Researcher: The binder covers a patch of helix, strand and loop on a SUKH superfamily protein from Streptomycetaceae.

The target sequence is: MTDLSSIAAFLGRPAPVDDADAYEELEGKWGLRLPEDFKDLTLAYGDQSIAGYLTIFGPELYRDGHPESMREALERSRWIPHPILPSAGGMLHWGHTPYSDQLFLVPRPDGRWTVSAWVLTHAEWIDYELTCVEWLRAALAEEVAAEWLPAWEGNFDLD

The starting 71-residue minibinder is: NEEEEELEEEIKELIRKIVKLLKKIEGKKSEEIYKLAFAVFMAALNPDLSDEELIEELKKILEAAEKAYKQ

A model of the two together, with the target as the first chain:
């Protein structure tokens, strides 16, 4: 079980979710297991936007095919350095902002999945070398990504 | 080569200029602002645009952003 207390310190305790199988169909379709920390995080806080700005995908948005319409364009673009799941060896597209900044989780040779972003504001690809829980805590604490995410100023409302 | 680097730098500068301008006026016309940012994103992702065509498209979006800023 992933420890989410560092996230809950900002976003509050999640509503109870009893859906241990939420990602089973997607994992079967894609032929791989997603990282346990990502699944735990997005069961608790996904399918919502933080402060109306940072949208984190969760089981419902993946089930609805939310990021799929853009996948081929992203993969073909000069800006995106990796294939995107379900493409073999691909990274996971897991969030965005209203300025079309895009969040990814990149599988690494050591088995970790780390956060990277395509940041439209700077026309740049940024690798953070952090897991999704580590990155989100750091972003909410304004320790990373402050150049493209808002100063939260205590507004961590989920919607 | 040098020409390719110059075009890529111009593309990046146009993107930065547009998005910085849009963020200066965010909060007044949020829906229009986010649509313009999405237009930049879609243009940048379009694999069928040459660098020159992308520059032309970004210049059109910049003009729209500048108009919104002055209003």
């Amino acid at each position: 079980m992933t420890d989410l207390s560092s996230i809950a310190a900002f976003l509050g305790r999640p509503a109870p979710v009893d859906d241990a199988d939420a990602y089973e169909e997607l994992e079967g379709k894609w032929g791989l297991r997603l990282p346990e920390d990502f699944k735990d995080l997005t069961l608790a806080y996904g399918d919502q936007s933080i402060a109306g700005y940072l949208t984190i995908f969760g089981p419902e948005l993946y089930r609805d095919g939310h990021p799929e319409s853009m996948r081929e364009a992203l993969e073909r673009s000069r800006w995106i350095p990796h294939p995107i799941l379900p493409s073999a060896g691909g990274m996971l597209h897991w969030g965005h902002t209203p300025y079309s900044d895009q969040l990814f989780l990149v599988p690494r040779p050591d088995g970790r999945w780390t956060v990277s972003a395509w940041v439209l504001t700077h026309a740049e690809w940024i690798d953070y070398e952090l897991t999704c829980v580590e990155w989100l805590r750091a972003a909410l604490a304004e320790e990373v990504a402050a150049e493209w995410l808002p100063a939260w100023e205590g507004n961590f409302d989920l919607d | 080569n040098e020409e390719e680097e110059e075009l890529e730098e111009e593309i990046k500068e146009l993107i930065r200029k547009i998005v910085k301008l849009l963020k200066k006026i965010e909060g007044k016309k949020s829906e229009e602002i986010y649509k313009l940012a999405f237009a930049v994103f879609m243009a940048a992702l379009n694999p069928d645009l040459s660098d020159e065509e992308l520059i032309e498209e970004l210049k059109k979006i910049l003009e729209a952003a500048e108009k919104a800023y002055k209003q």

How do they meet?

Modeller: Binder helix 1 runs past the target's W79, Y99 and the loop from L120 to A123. Helix 2 also meets Y99 and reaches across to target M70, A73 and L74, while helix 3 contributes a salt bridge to target R78. The structures and the changes in binding are all computed predictions, not measurements.

Researcher: How would the binder edit I15L change the interaction?

Modeller: It is predicted to weaken it greatly. In helix 1, I15 rests against target L120 and A123, whereas leucine reaches only A123. The two side chains are equally large, so isoleucine's branch near the backbone probably supplies the fit.

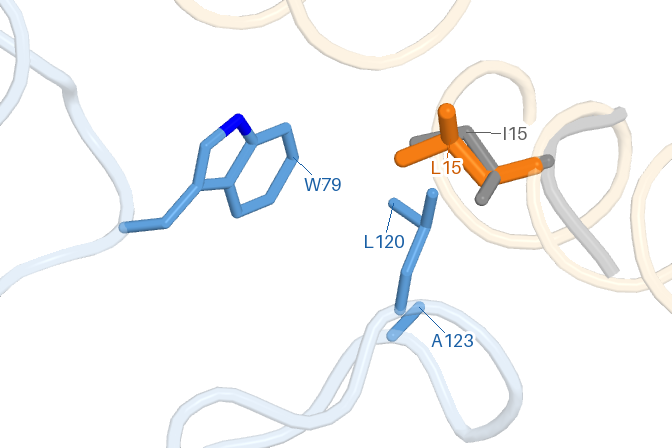
I15L near target W79, L120 and A123, with the old side chain gray, the new one orange and target residues blue. The close-ups each come from a single predicted structure, whose polar contacts are dashed; the text follows the consensus of the predictions, so the two can differ.

Researcher: If Y34V/A37K/F41L were made, would binding suffer?

Modeller: No, predicted binding holds steady. All three lie in helix 2. V34 gives up the tyrosine's contacts with target P98 and Y99, K37 still meets Y99, and L41 keeps much of the phenylalanine's site but loses target L74 and Q102. The combination is tolerated, though individual effects could be cancelling. The starting design remains the parent.

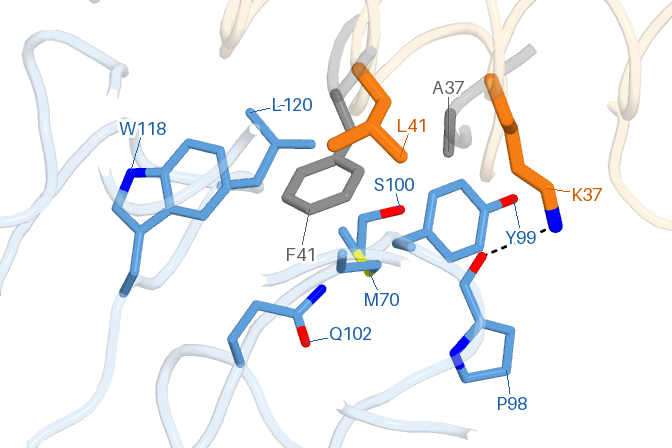
F41L and A37K among target M70, Y99, W118 and L120.

Researcher: Can L45W be regarded as beneficial?

Modeller: No, it is predicted to be very detrimental. L45, in helix 2, lies against target A73, L74 and S77. Tryptophan leaves A73 and reaches W79, I80 and W118, while binder F41 loses target M70 and Q102. The big ring seems to make its contacts at its neighbour's expense.

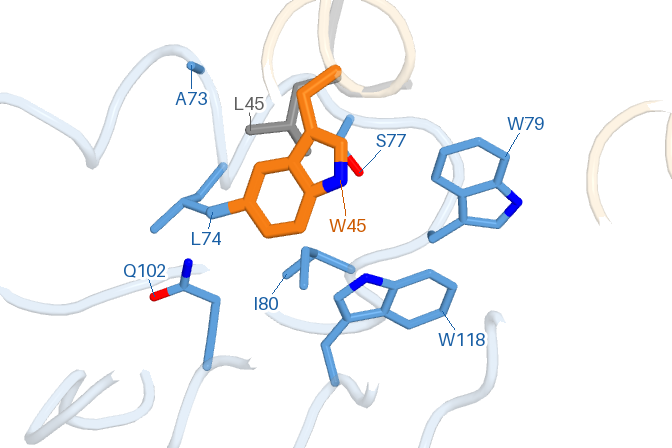
L45W beside target A73, L74, W79 and W118.

Researcher: What happens to affinity when A37M is introduced?

Modeller: Predicted affinity falls. Methionine keeps the alanine's contact with target Y99 and adds L120, but binder R16, V19 and Y34 lose their contacts with target H122, L120 and P98, respectively. Its reach toward L120 may disturb how the two helices sit.

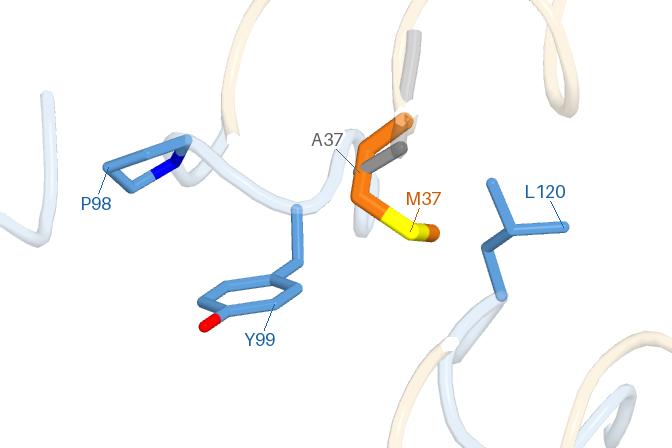
A37M near target P98, Y99 and L120.

Researcher: Is K23G/Y34R/L45Q worse at binding than the parent?

Modeller: Yes, far worse in the prediction. In the parent, K23 touches target Y99 and hydrogen-bonds to T121, Y34 covers P98 and Y99, and L45 meets the helix bearing L74. This design has no reliable placement on the target, so there are no new contacts to read and no single edit to blame.

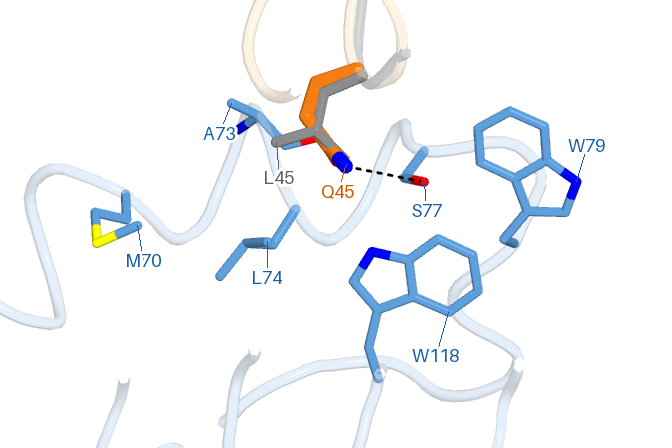
L45Q with target A73, L74 and S77.

Researcher: How would R16K change the interaction?

Modeller: It likely wouldn't, according to the prediction. R16, in helix 1, lies against target H122 and hydrogen-bonds to its backbone. Lysine keeps the contact and the positive charge without that bond, suggesting the bond is dispensable. The parent keeps arginine.

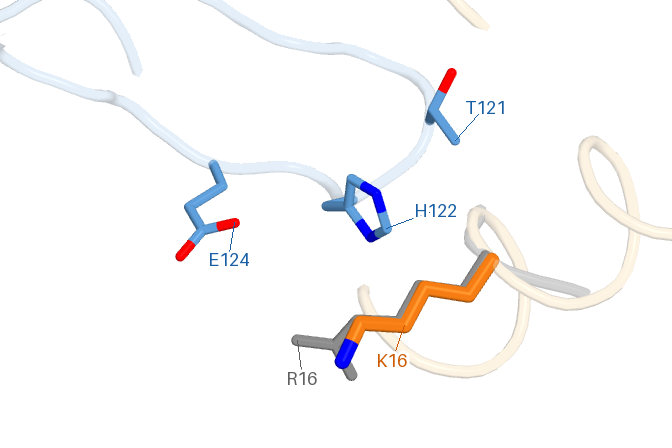
R16K beside target T121, H122 and E124.

Researcher: Would binding suffer with I15E?

Modeller: Yes, it is expected to suffer badly. The isoleucine's close fit with target L120 and A123 gives way to glancing contact with W79 and A123. Binder F41 also loses target M70, and binder A44 loses its backbone hydrogen bond to W79. A carboxylate is probably costly to bury on this nonpolar patch.

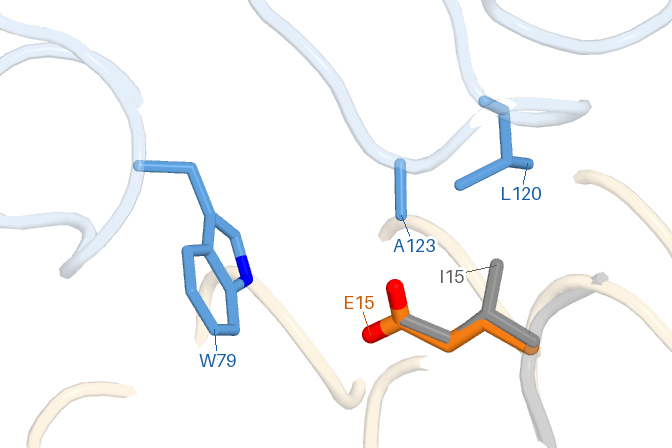
I15E near target W79, L120 and A123.

Researcher: Is K23G by itself beneficial?

Modeller: No, it is modelled as detrimental. Glycine only grazes target Y99 and cannot make the lysine's hydrogen bond to T121, and binder R16 loses its close contact with target H122. Glycine may also loosen helix 1. The loss is smaller than with K23G/Y34R/L45Q, so the other edits probably added to that one.

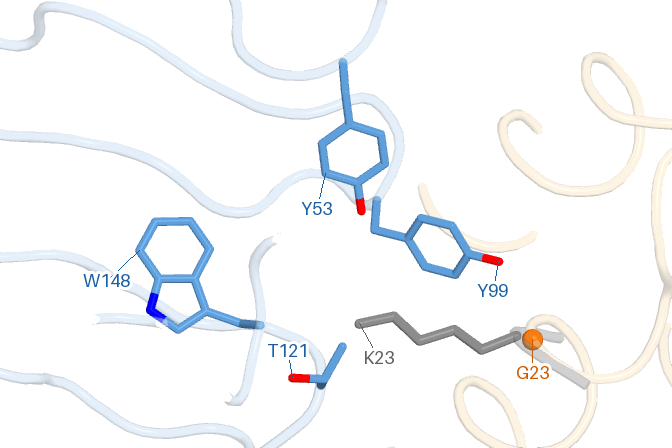
K23G near target Y99 and T121.

Researcher: What happens to affinity with F41Q/A44S/L45I?

Modeller: Predicted affinity holds steady. Q41 gives up target M70, L74 and Q102 but hydrogen-bonds to W118 and the S100 backbone. S44 keeps the backbone bond to target W79, and I45 touches the same residues as leucine. New polar contacts may offset lost packing, or the edits may offset one another. None is carried forward from here.

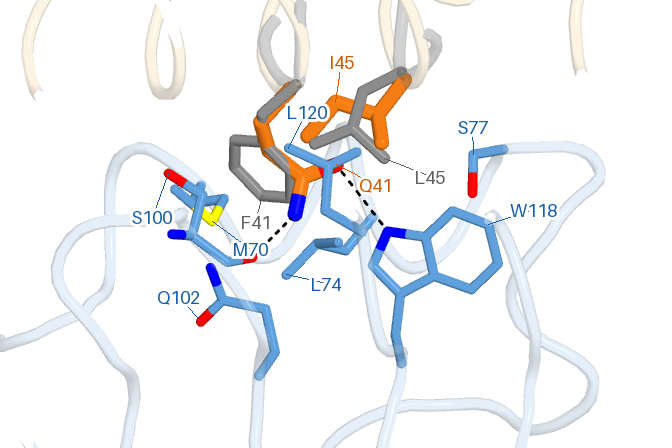
F41Q and L45I among target L74, S77, S100 and W118.

Researcher: Is I11E/K23V/D51E worse than the parent?

Modeller: Yes, predicted binding is much worse. E11, in helix 1, stays against target W79 and forms a salt bridge with R78, while E51 loses the bridge that D51 made to that arginine. V23 keeps target Y99 but has no hydrogen bond to T121. Moving the salt bridge does not preserve predicted binding here, though the cause can't be isolated.

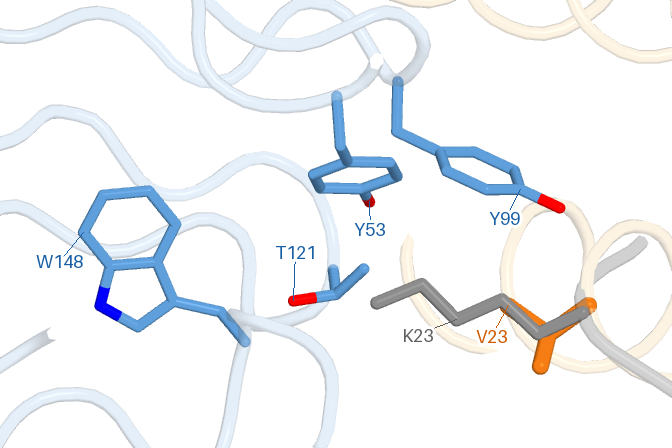
K23V near target Y99 and T121.

Researcher: How would I15W/V19L/Y34L change the interaction?

Modeller: It would weaken it sharply in the model. W15 adds target W79 and W118 and a hydrogen bond to the L120 backbone, and L34 keeps P98 and Y99. However, L19 loses target Y99, binder V40 loses L120, and binder P47 loses R76. Crowding by tryptophan is plausible, given how sensitive position 15 is, but unproven with three edits together.

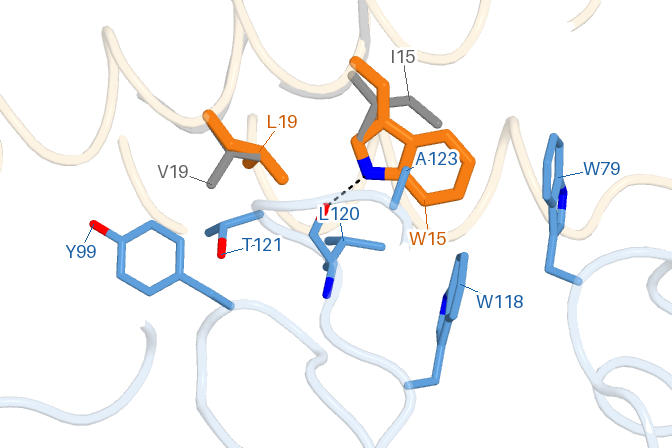
I15W and V19L among target W79, Y99, W118 and L120.

Researcher: If E8V/A37W/D51E were made, would binding suffer?

Modeller: Yes, the predicted loss is large. V8, in helix 1, drops the glutamate's faint contact with target W79, and E51 again lacks the R78 salt bridge. W37 touches only target Y99, as alanine did, while binder R16, V19 and K23 each lose contact. That resembles A37M and may reflect crowding, although the other edits could contribute.

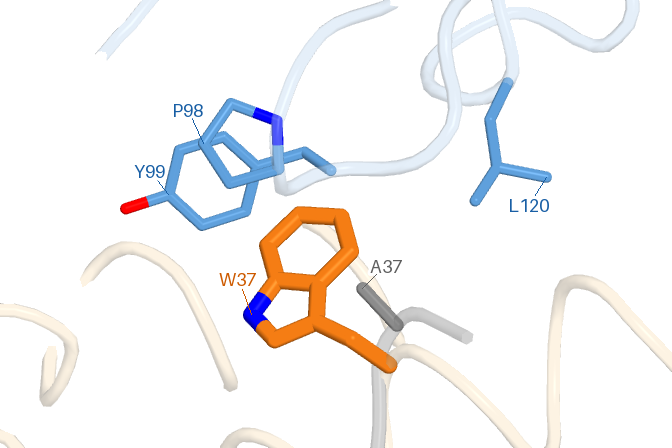
A37W near target P98, Y99 and L120.

Researcher: Can E8M/L22F/L45Y be regarded as beneficial?

Modeller: No, it is predicted to be strongly detrimental. M8 and F22 turn faint contacts with target W79 and Y99 into closer ones. Y45 leaves target A73 and S77 and hydrogen-bonds to W118 and the S100 backbone. Yet binder R16, V19 and K23 lose contacts, so the added bulk may be displacing helix 1.

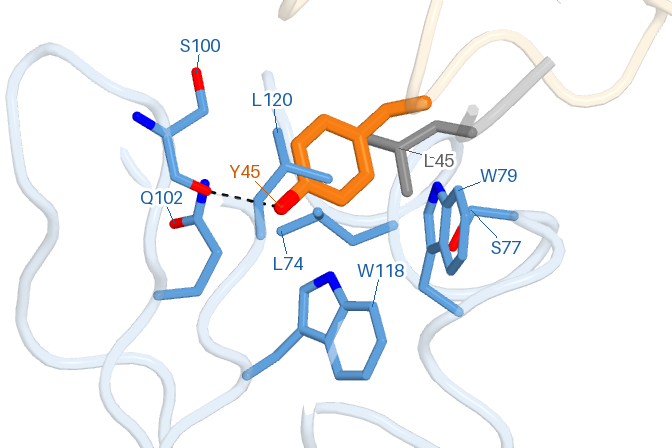
L45Y among target L74, W79, S100 and W118.

Researcher: What does L22K do to affinity?

Modeller: Predicted affinity falls steeply, and the model cannot place the binder with confidence. L22 only brushes target Y99, so its target contacts don't explain this. The leucine may help hold the binder's helices together, a job that a charged lysine would do poorly.

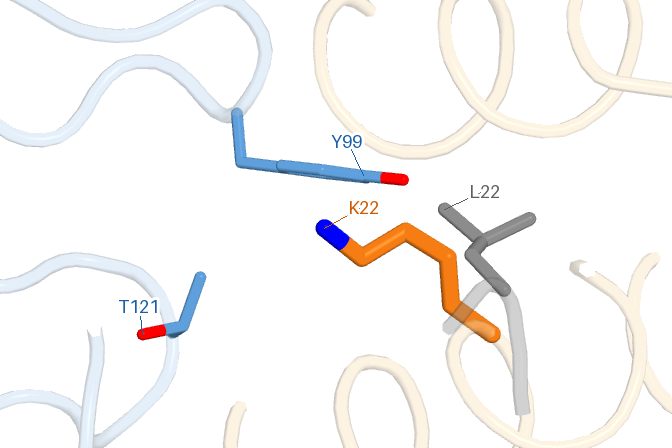
L22K near target Y99 and T121.

Researcher: Is A44S worse at binding than the parent?

Modeller: No, it is predicted to be better, and it becomes the new parent. Near the end of helix 2, serine keeps the alanine's backbone hydrogen bond to target W79, and binder K23 sits more closely against target T121. The hydroxyl shows no bond of its own to the target, so the contacts don't fully explain the gain.

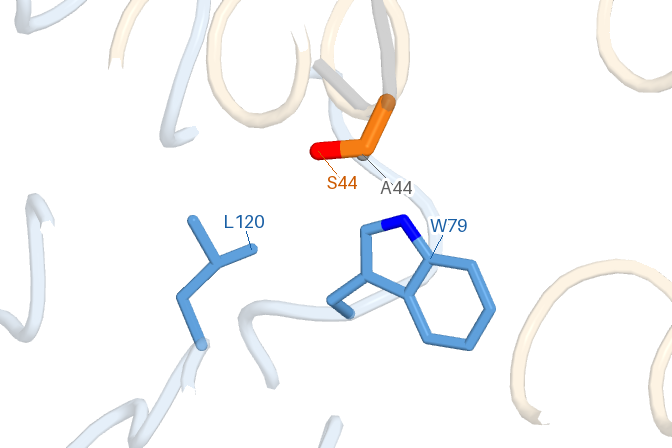
A44S beside target W79 and L120.

Researcher: How would F41Q change the interaction in this parent?

Modeller: It is expected to weaken it greatly. F41 lies against target M70, L74, S100 and Q102. Glutamine hydrogen-bonds to S100 and Q102 but abandons the nonpolar pair, and binder V19 and M42 lose target L120 and M70. Here, polar bonds apparently cannot replace the ring's packing. F41Q/A44S/L45I matched the starting design and differs only by L45I, so glutamine's cost seems to depend on that neighbour.

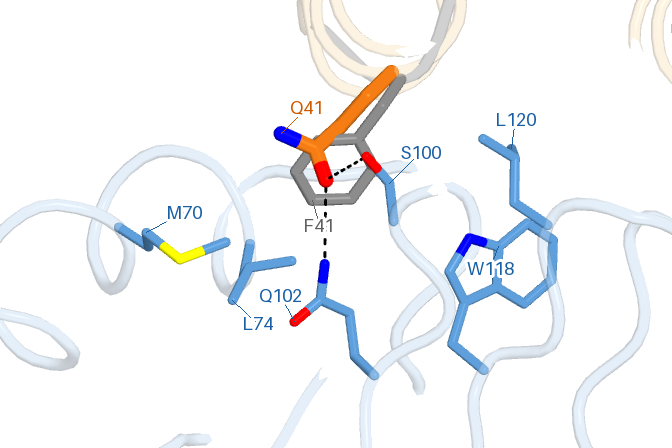
F41Q among target M70, L74, S100 and Q102.

Researcher: If V19L/I33S/L45I were made, would binding suffer?

Modeller: No, predicted binding actually improves, and this design becomes the parent. L19 keeps target L120 and T121 and reaches Y99, which valine missed in the previous parent. S33 still touches Y99, and I45 keeps target A73, L74 and S77. Binder E8 and S44 settle against target R78 and W79, although binder K23 loses its hydrogen bond to T121 and binder M42 loses M70. The fit may be better overall, but the credit belongs to the edits as a group.

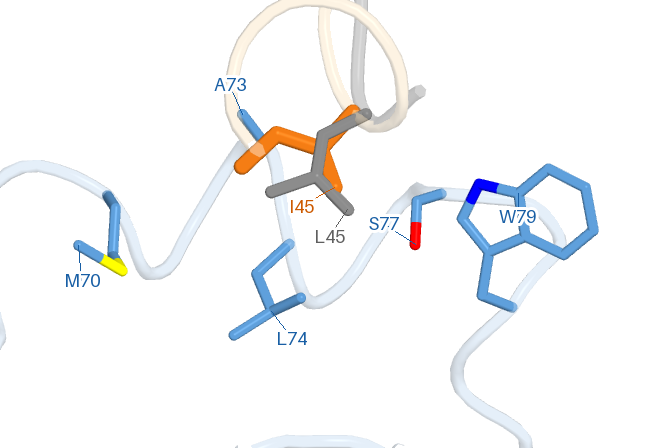
L45I beside target A73, L74 and S77.

Researcher: Is L19F beneficial?

Modeller: No, it is predicted to be inconsequential. Phenylalanine meets target Y99, L120 and T121, just as leucine does. Binder S33 swaps packing for a hydrogen bond to Y99, binder F41 regains L120, and binder E8 loses R78. The site seems to have room for a ring without rewarding it, and leucine stays.

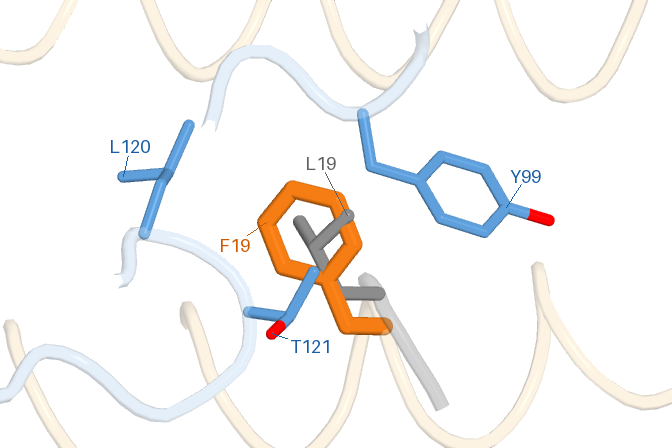
L19F among target Y99, L120 and T121.

Researcher: Which design is best overall?

Modeller: The one carrying V19L/I33S/A44S/L45I. It is predicted to bind far better than the starting design, with a confidently modelled interface.

Its sequence is: NEEEEELEEEIKELIRKILKLLKKIEGKKSEESYKLAFAVFMASINPDLSDEELIEELKKILEAAEKAYKQ

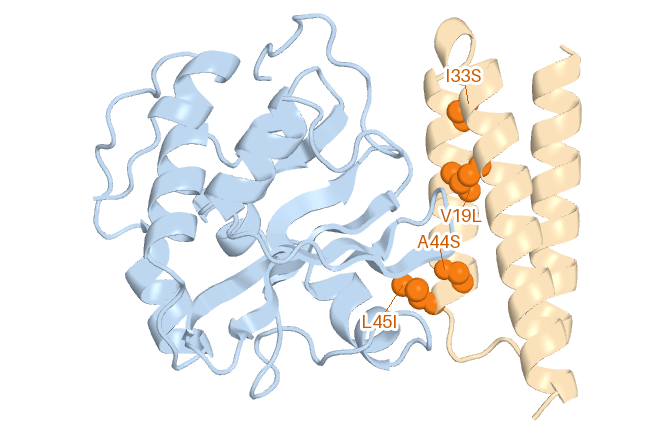
The final complex, with the target pale blue, the binder pale orange and the side chains that differ from the start as orange spheres.

Researcher: What does this target want from a binder?

Modeller: The predictions favor well-fitted nonpolar side chains at the centre: isoleucine at binder position 15 against target L120 and A123, phenylalanine at 41 against M70 and L74, and isoleucine or leucine at 45 beside A73 and S77. Position 19 takes leucine or phenylalanine between target Y99 and T121. Serine is favored at 44, beside target W79. Leucine is worth keeping at 22, as are lysine at 23 and alanine at 37, both facing target Y99. At the rim, position 16 accepts arginine or lysine, and D51 retains the salt bridge to target R78, though its value is never isolated.

The predictions argue against leucine or glutamate at 15, lysine at 22, glycine at 23, methionine at 37, glutamine at 41 while 45 is leucine, and large rings at 45. Above all, they favor edits that leave the neighbouring contacts seated, since a bigger side chain often touches more of the target while predicted binding falls.